Designing a minibinder against RNA polymerase subunit sigma-24

The target was sigma-24 from Eubacteriales, or possibly one domain of it. Sigma subunits direct bacterial RNA polymerase to promoters.

Target sequence: MNDLPNAEEIYLRYITEYDDRDLEALLYAYRDGLYLFLLSYVKNEEDAEELMVDTFAKLAVDKPDFEKRRNGSFKSWLYAIARNNALMHIRRHKMDPVPLYEEMVSDADTPVSALLEDEQNKILYKALSRLKADYRRPLILLYIEGLTHEEIARAMGLRLRQVYNLTDRGKKALKKILEGMGIDDAVY

The site was mostly helical. It included a hydrophobic patch formed by L23, V53, F56, A57, A60 and V61, charged residues such as D20, D54 and K63, and a separate stretch from R92 to P97. The binder had 66 residues and faced the site with two helices.

Starting binder: MTVKELYLQHYKNQLEYLLADYGEKKAEAERTGDPKVAEEVETLAKDIARTREAIKKLEEEIAKEQ

In silico complex, binder last:
């Protein structure tokens, strides 16, 4: 999944000029990445799709202002909104959040694998799905969505030191899962 | 369906869910007298009002494009 290189400029133009094609371009560029991330919060694919749509629907209605100095990168800001929507959805609908220690055992291989083009990324996502949520979510952002540690900190409302600690411990846990799957390569 | 119509349908679906949850919570509050449940009813009422406002805004924008 790739960033839209001028996403910030497109959004700022959208909230100034109200051209729906600008927000539609952002939706198309980010929908798959947001969907995969939101699946780490909810187990129902329909709910993840609805939360992705909700994220853009709120941009369309509220047209919140964006400033890079205050909000960080557009991508990290967008993911923070999506995360907040997921947390509100969980509270409102009385869903159990994905437990910190529950291994995410799902046939995500079928629908999620279609969104990932690289065979290594498909294997990686499958392994990430076996991590507890505290490791899974930041590592999805790091390895699948391509956020920096600073962007992850903003997207998840964490201190930068916490993100480094979670990703370091998460990488160790991920290595053990990959070894159990018969994958010994230290490329990850 | 346009992407703005997708957003509108999203909010209409959300409104149906909120109205159902509101009805259930209001009945529970009346049955139990629990102030915690009454607080949830007020929160749901505010969410319903916000959702109706979003629907109105989107309907107005769609109508202007006609």
């Amino acid at each position: 999944m790739n960033d839209l290189p001028n996403a910030e400029e497109i959004y700022l133009r959208y909230i100034t000029e109200y051209d729906d094609r600008d927000l539609e371009a952002l939706l198309y560029a980010y929908r798959d990445g947001l969907y995969l991330f939101l699946l780490s919060y909810v187990k129902n694919e329909e709910d993840a799709e609805e939360l992705m749509v909700d994220t853009f629907a709120k941009l369309a209605v509220d047209k919140p202002d964006f400033e890079k100095r205050r909000n960080g990168s557009f991508k990290s800001w967008l993911y923070a909104i999506a995360r907040n929507n997921a947390l509100m959805h969980i509270r409102r609908h009385k869903m159990d959040p994905v437990p910190l220690y529950e291994e995410m055992v799902s046939d995500a291989d079928t629908p999620v694998s279609a969104l990932l083009e690289d065979e290594q990324n498909k294997i990686l996502y499958k392994a990430l799905s076996r991590l507890k949520a505290d490791y899974r979510r930041p590592l999805i952002l790091l390895y699948i969505e391509g956020l920096t540690h600073e962007e992850i900190a903003r997207a998840m409302g964490l201190r930068l030191r916490q993100v480094y600690n979670l990703t370091d411990r998460g990488k160790k846990a991920l290595k053990k899962i990959l070894e159990g799957m018969g994958i010994d390569d230290a490329v990850y | 369906m346009t992407v703005k119509e997708l957003y509108l349908q999203h909010y209409k679906n959300q409104l149906e869910y909120l109205l159902a949850d509101y009805g259930e919570k209001k009945a529970e509050a009346e049955r139990t007298g629990d102030p915690k449940v009454a607080e949830e009813v007020e929160t749901l009422a505010k969410d319903i009002a916000r959702t109706r406002e979003a629907i109105k805004k989107l309907e107005e924008e769609i109508a202007k494009e006609q």

None of these binders was made or assayed, so every structure and binding outcome is a prediction. Each mutant was built on the best design so far, the incumbent, and compared with it.

1. We begin with Y to Q at position 7 in helix 1 and L to K at position 58 in helix 2. Y7 had rested on target L23, F56, A57 and A60, and L58 on V61. By the model, this mutant was less likely to bind. Its pose changed, with Q7 touching A60 and V61 and K58 finding no steady partner. Either polar replacement could have undermined the hydrophobic packing.

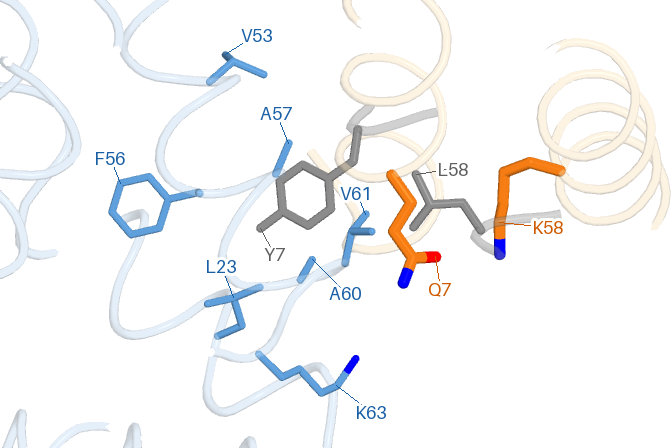
Y7Q and L58K near target L23, F56, A57, A60 and V61, with old side chains gray, new ones orange and target residues blue. Here and below, any dashes link polar atoms that lie close in one sampled model; the text follows the consensus of the predictions, so the two can differ.

2. Both substitutions here lay in helix 1: K to E at position 4 and Y to L at position 17. K4 had formed a salt bridge with target D20, while Y17 had packed and hydrogen-bonded against H93. Binding became far less likely in the model, which could not place the binder reliably. Repulsion between E4 and target D20 was a plausible cause, though the substitutions were not separated.

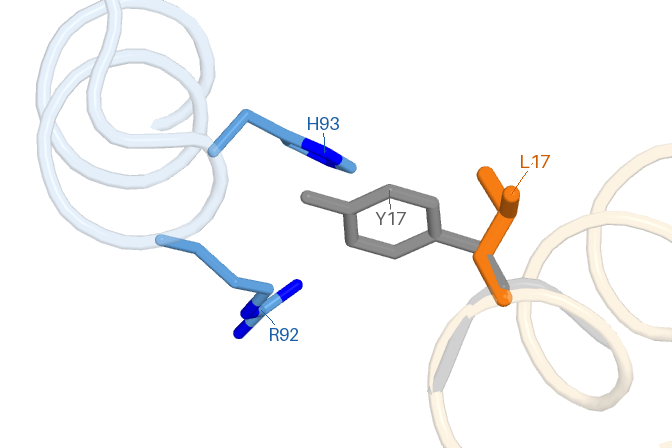
Y17L, laid onto the earlier design's pose, near target R92 and H93.

3. Y to F at position 7 removed just the hydroxyl from the ring lying on target L23, F56, A57 and A60. The model judged this mutant more likely to bind, and it became the incumbent. F7 kept those partners and added V53, while binder V3 and K4 gained packing on target D20. Without a polar tip, the ring probably settled more comfortably into the hydrophobic patch.

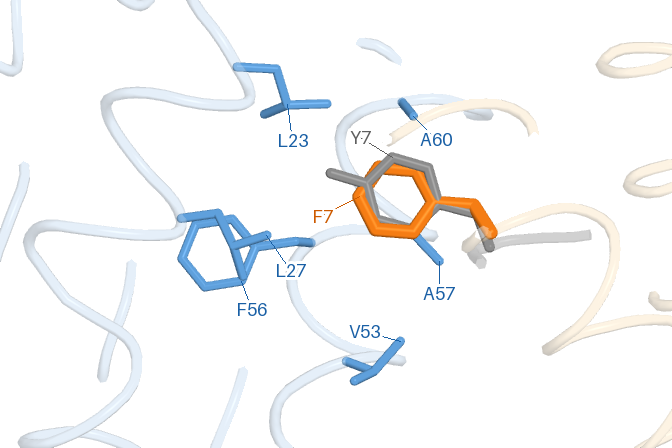
Y7F among target L23, L27, V53, F56, A57 and A60.

4. Next came Y to T at position 17, where the incumbent's tyrosine had no steady hold on the target. The predicted chance of binding stayed about the same, and Y17 remained. Threonine made no lasting contact either, suggesting that little depended on this side chain.

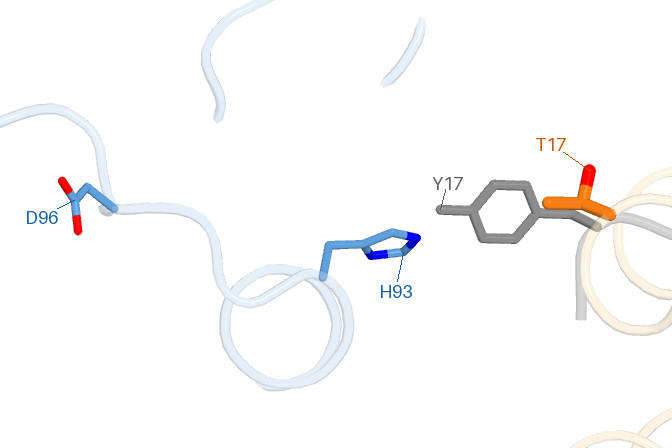
Y17T near target H93 and D96.

5. This mutant combined F to K at position 7 with E to M at position 61 in helix 2. F7 had occupied the hydrophobic patch, and E61 had formed a salt bridge with target K63. The pair was much less likely to bind, by the model. In an altered pose, K7 touched A60 and V61 and sat near the like-charged K63, while M61 had no stable contact. Lost ring packing, the broken bridge and repulsion could all have contributed.

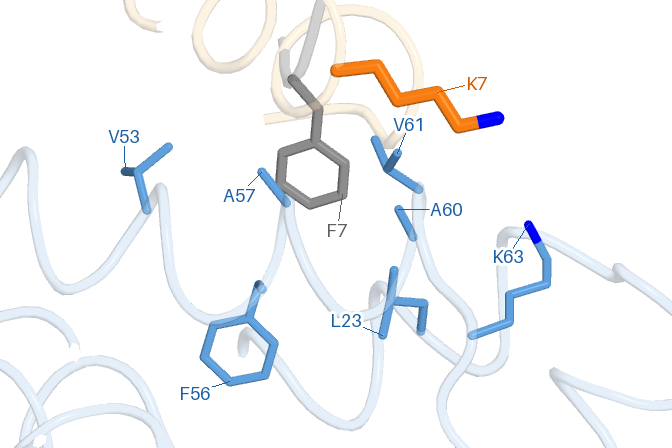
F7K near target L23, V53, F56, A57, A60, V61 and K63.

6. F to L at position 7 exchanged the ring contacting target L23, V53, F56, A57 and A60 for a branched aliphatic side chain. The model made binding far less likely. Leucine retained only F56 and A57. Hydrophobicity alone was apparently insufficient, and the patch seemed to need the reach and flat face of the ring.

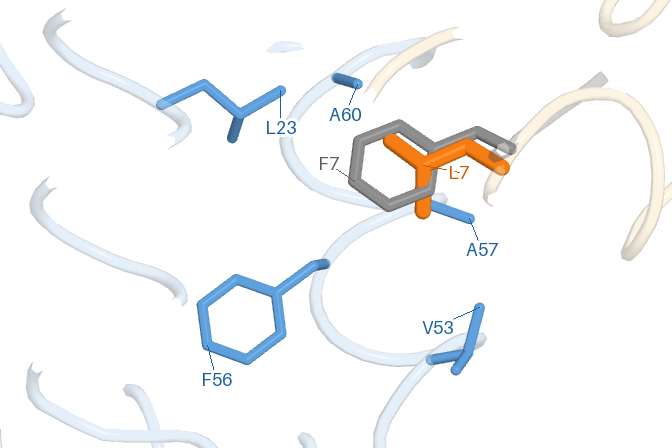
F7L against target L23, V53, F56, A57 and A60.

7. Y to W at position 17 was paired with A to S at position 54 in helix 2. Y17 had lacked a steady partner, and A54 had touched target V61. The mutant was about as likely to bind, by the model, and was not kept. W17 reached target H93, and the similarly small S54 still touched V61. The added contact brought no evident net benefit.

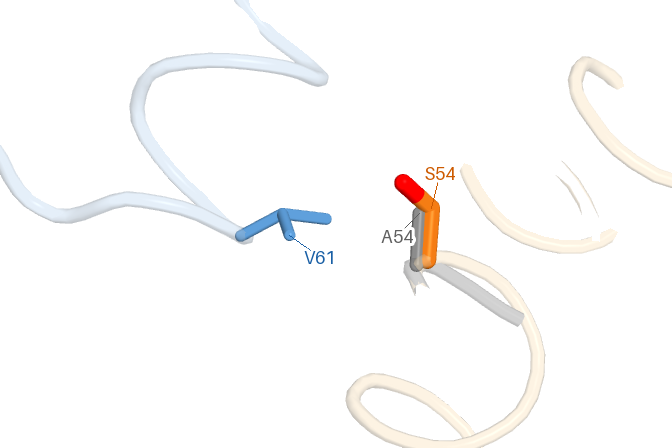
A54S beside target V61.

8. Then came V to I at position 3 and F to M at position 7, both in helix 1. V3 had leaned on target D20 and E24, and F7 on the hydrophobic patch. The modelled likelihood of binding fell sharply, and no dependable pose emerged. Given the leucine result, losing the ring was the likelier cause, although the bulkier I3 could not be excluded.

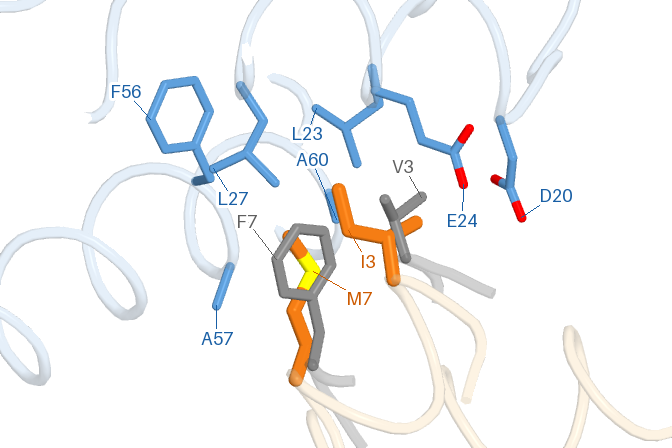
V3I and F7M near target D20, L23, E24, L27, F56, A57 and A60.

9. This mutant carried Y to F at position 11 in helix 1 and E to F at position 40 in helix 2. Y11 had packed against target A57 and V61, whereas E40 had no steady partner. It was more likely to bind, by the model, and took over as incumbent. F11 added target K58 to the earlier contacts, and F40 met R92 and M95. Those long side chains offer nonpolar surface for a ring to cover, so either substitution might have helped.

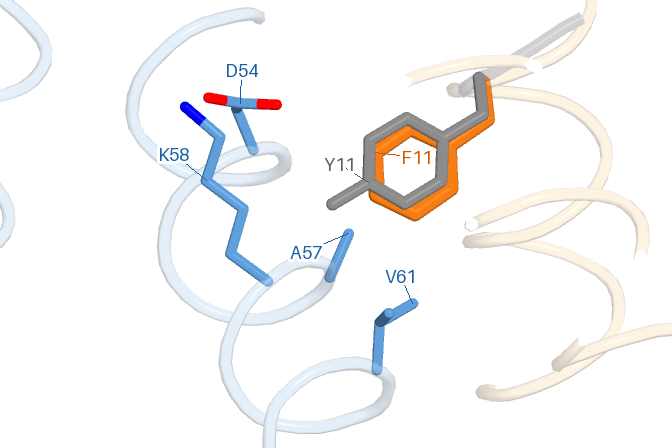
Y11F near target D54, A57, K58 and V61.

10. Two rings in helix 1 changed together: F to H at position 7 and F to W at position 11. F7 had covered the hydrophobic patch, and F11 had touched target A57, K58 and V61. The model found the result far less likely to bind. The binder shifted, leaving H7 on A60 and V61 and W11 without a steady contact. Histidine may have been too small and polar, tryptophan too large, or both.

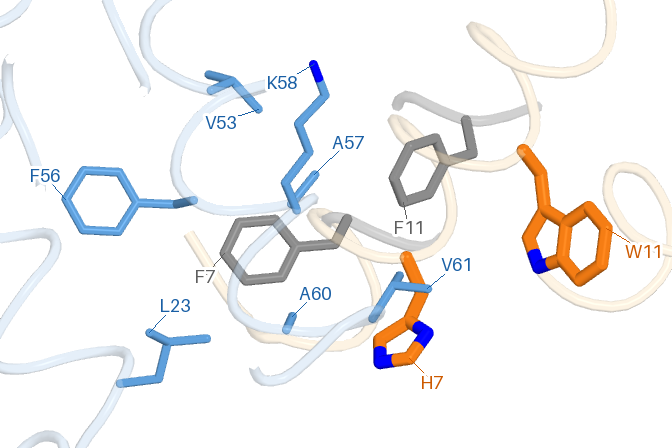
F7H and F11W near target L23, V53, F56, A57, K58, A60 and V61.

11. Farther along helix 1 came D to L at position 21 and E to H at position 24. Neither acidic residue had touched the target consistently. Binding became more likely by the model, making this the new incumbent. L21 packed on target R92 and D96, while H24 had no steady partner. The packing may have helped, as may removing negative charge near D96, but neither substitution was tried alone.

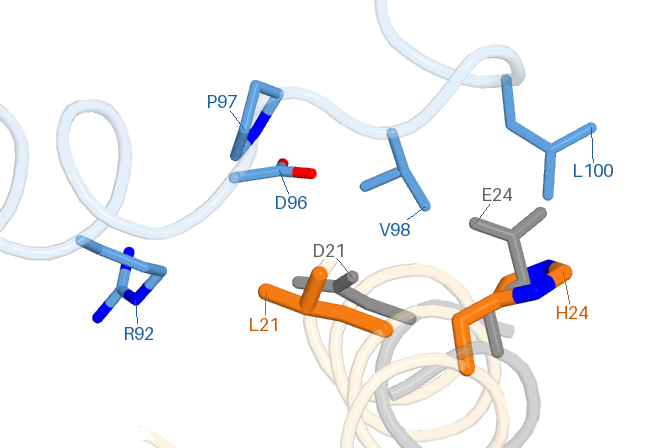
D21L and E24H near target R92, D96, P97, V98 and L100.

12. K to A at position 64 shortened a side chain near the end of helix 2 that had no regular target contact. Binding was predicted to be about equally likely, so K64 stayed. Alanine also lacked a partner, consistent with a position outside the interface.

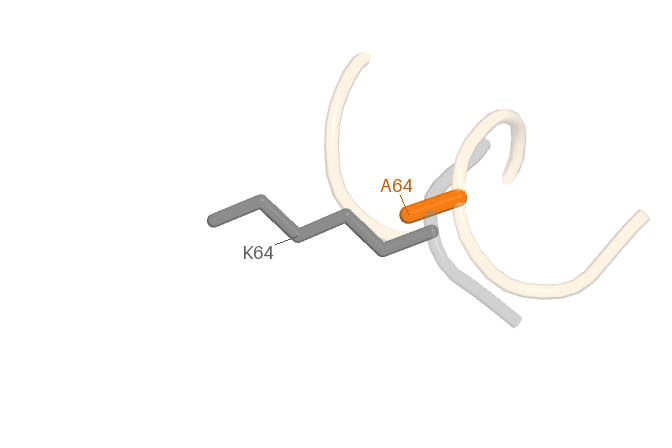
K64A, with no target residue close enough to be drawn.

13. In helix 2, D to E at position 47 accompanied E to A at position 53. D47 had formed a salt bridge with target R92, and E53 had no steady contact. The modelled chance of binding hardly moved, and the incumbent stood. E47 preserved the bridge, A53 stayed unengaged, and binder K57 came near the like-charged target K63. Either acid apparently could reach R92.

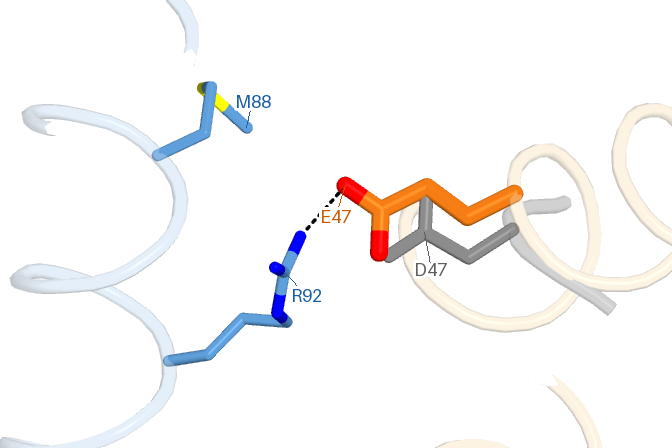
D47E near target M88 and R92.

14. Also in helix 2 were R to D at position 50 and K to M at position 57. R50 had no stable partner, and K57 had only grazed target V61. The model rated binding about as likely as before, and neither was retained. D50 found no partner, M57 packed on V61, and binder L6 gained contact with target V53. The contacts did not explain the lack of improvement.

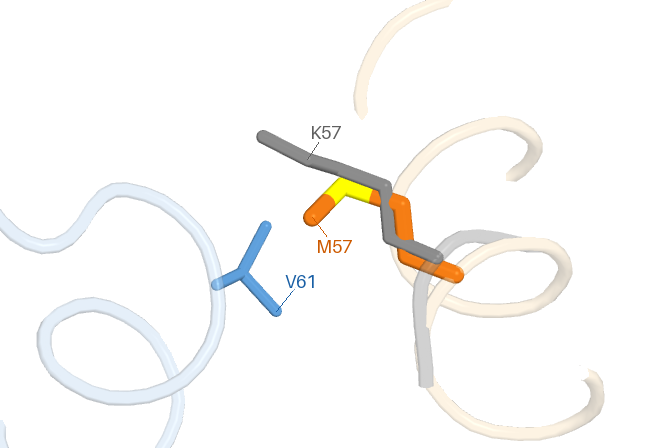
K57M beside target V61.

15. H to Y at position 10 in helix 1 came with R to Y at position 50. H10 had packed on target E50, V53 and D54 and hydrogen-bonded to D54, while R50 had been unengaged. The predicted likelihood of binding was essentially unchanged, so the incumbent remained. Y10 kept the histidine's interactions and added A57. Y50 packed on target K58 and D62, hydrogen-bonding to the latter. However, binder F11 lost target K58 and binder Q14 lost its hydrogen bond to D54, so gains and losses may have cancelled.

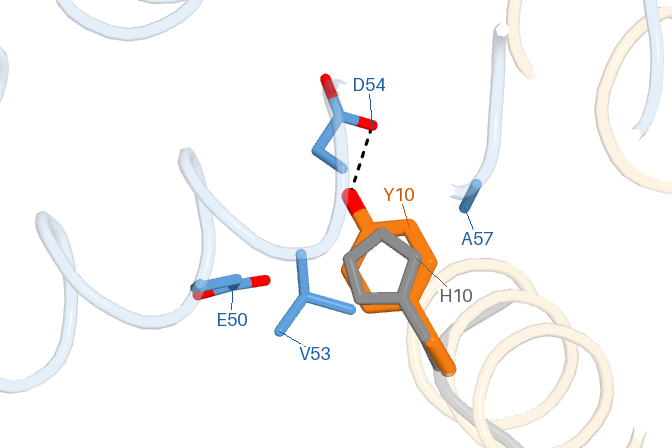
H10Y near target E50, V53, D54 and A57.

16. Back in helix 1 were L to Q at position 18 and L to V at position 21. Both leucines had touched target R92, and L21 also D96. By the model, the mutant was about as likely to bind, and it was not adopted. Neither replacement kept a steady contact. Leucine packing here therefore seemed dispensable, and the gain in mutant 11 may have owed more to removing the acids.

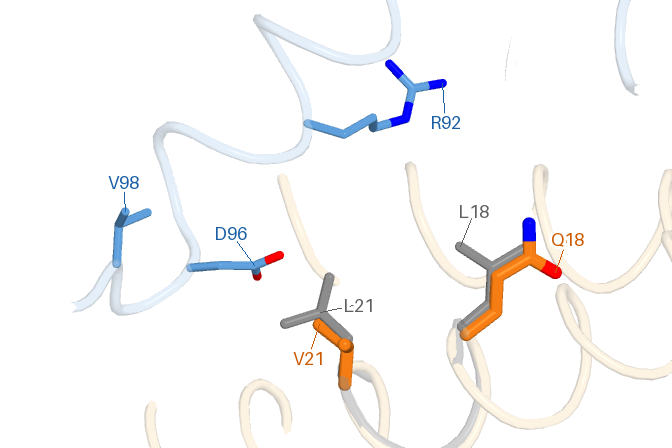
L18Q and L21V near target R92, D96 and V98.

The best design overall was mutant 11, which carried phenylalanines at positions 7, 11 and 40, leucine at 21 and histidine at 24. By the model, it was far more likely to bind than the starting design, and its interface was predicted with confidence.

Final binder: MTVKELFLQHFKNQLEYLLALYGHKKAEAERTGDPKVAEFVETLAKDIARTREAIKKLEEEIAKEQ

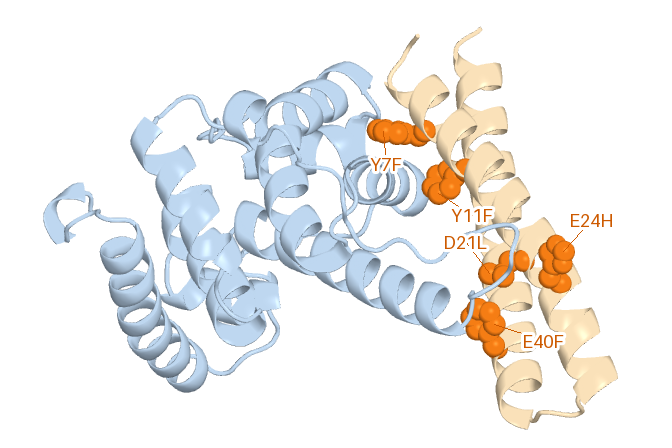
The whole final complex, with the target pale blue, the binder pale orange and side chains that differ from the start as orange spheres.

So what did this target want? Above all, the predictions favored phenylalanine at binder position 7, spanning target L23, V53, F56, A57 and A60. Tyrosine did less well, leucine did far worse, and every pair placing glutamine, lysine, methionine or histidine there lost ground. They also favored, as pairs, phenylalanines at 11 and 40, facing target V61 and M95 respectively, and non-acidic residues at 21 and 24.

Around that core, the favored design kept lysine at 4 for target D20, a hydrogen-bonding ring at 10 for D54, acids at 47 and 61 for R92 and K63, and a small residue at 54 and leucine at 58 against V61. Positions 17, 18, 50, 53, 57 and 64 appeared tolerant. On evidence from paired substitutions only, the predictions cautioned against an acid at 4, tryptophan at 11, lysine at 58 and losing the acid at 61. Above all else, they argued against giving up the phenyl ring at position 7.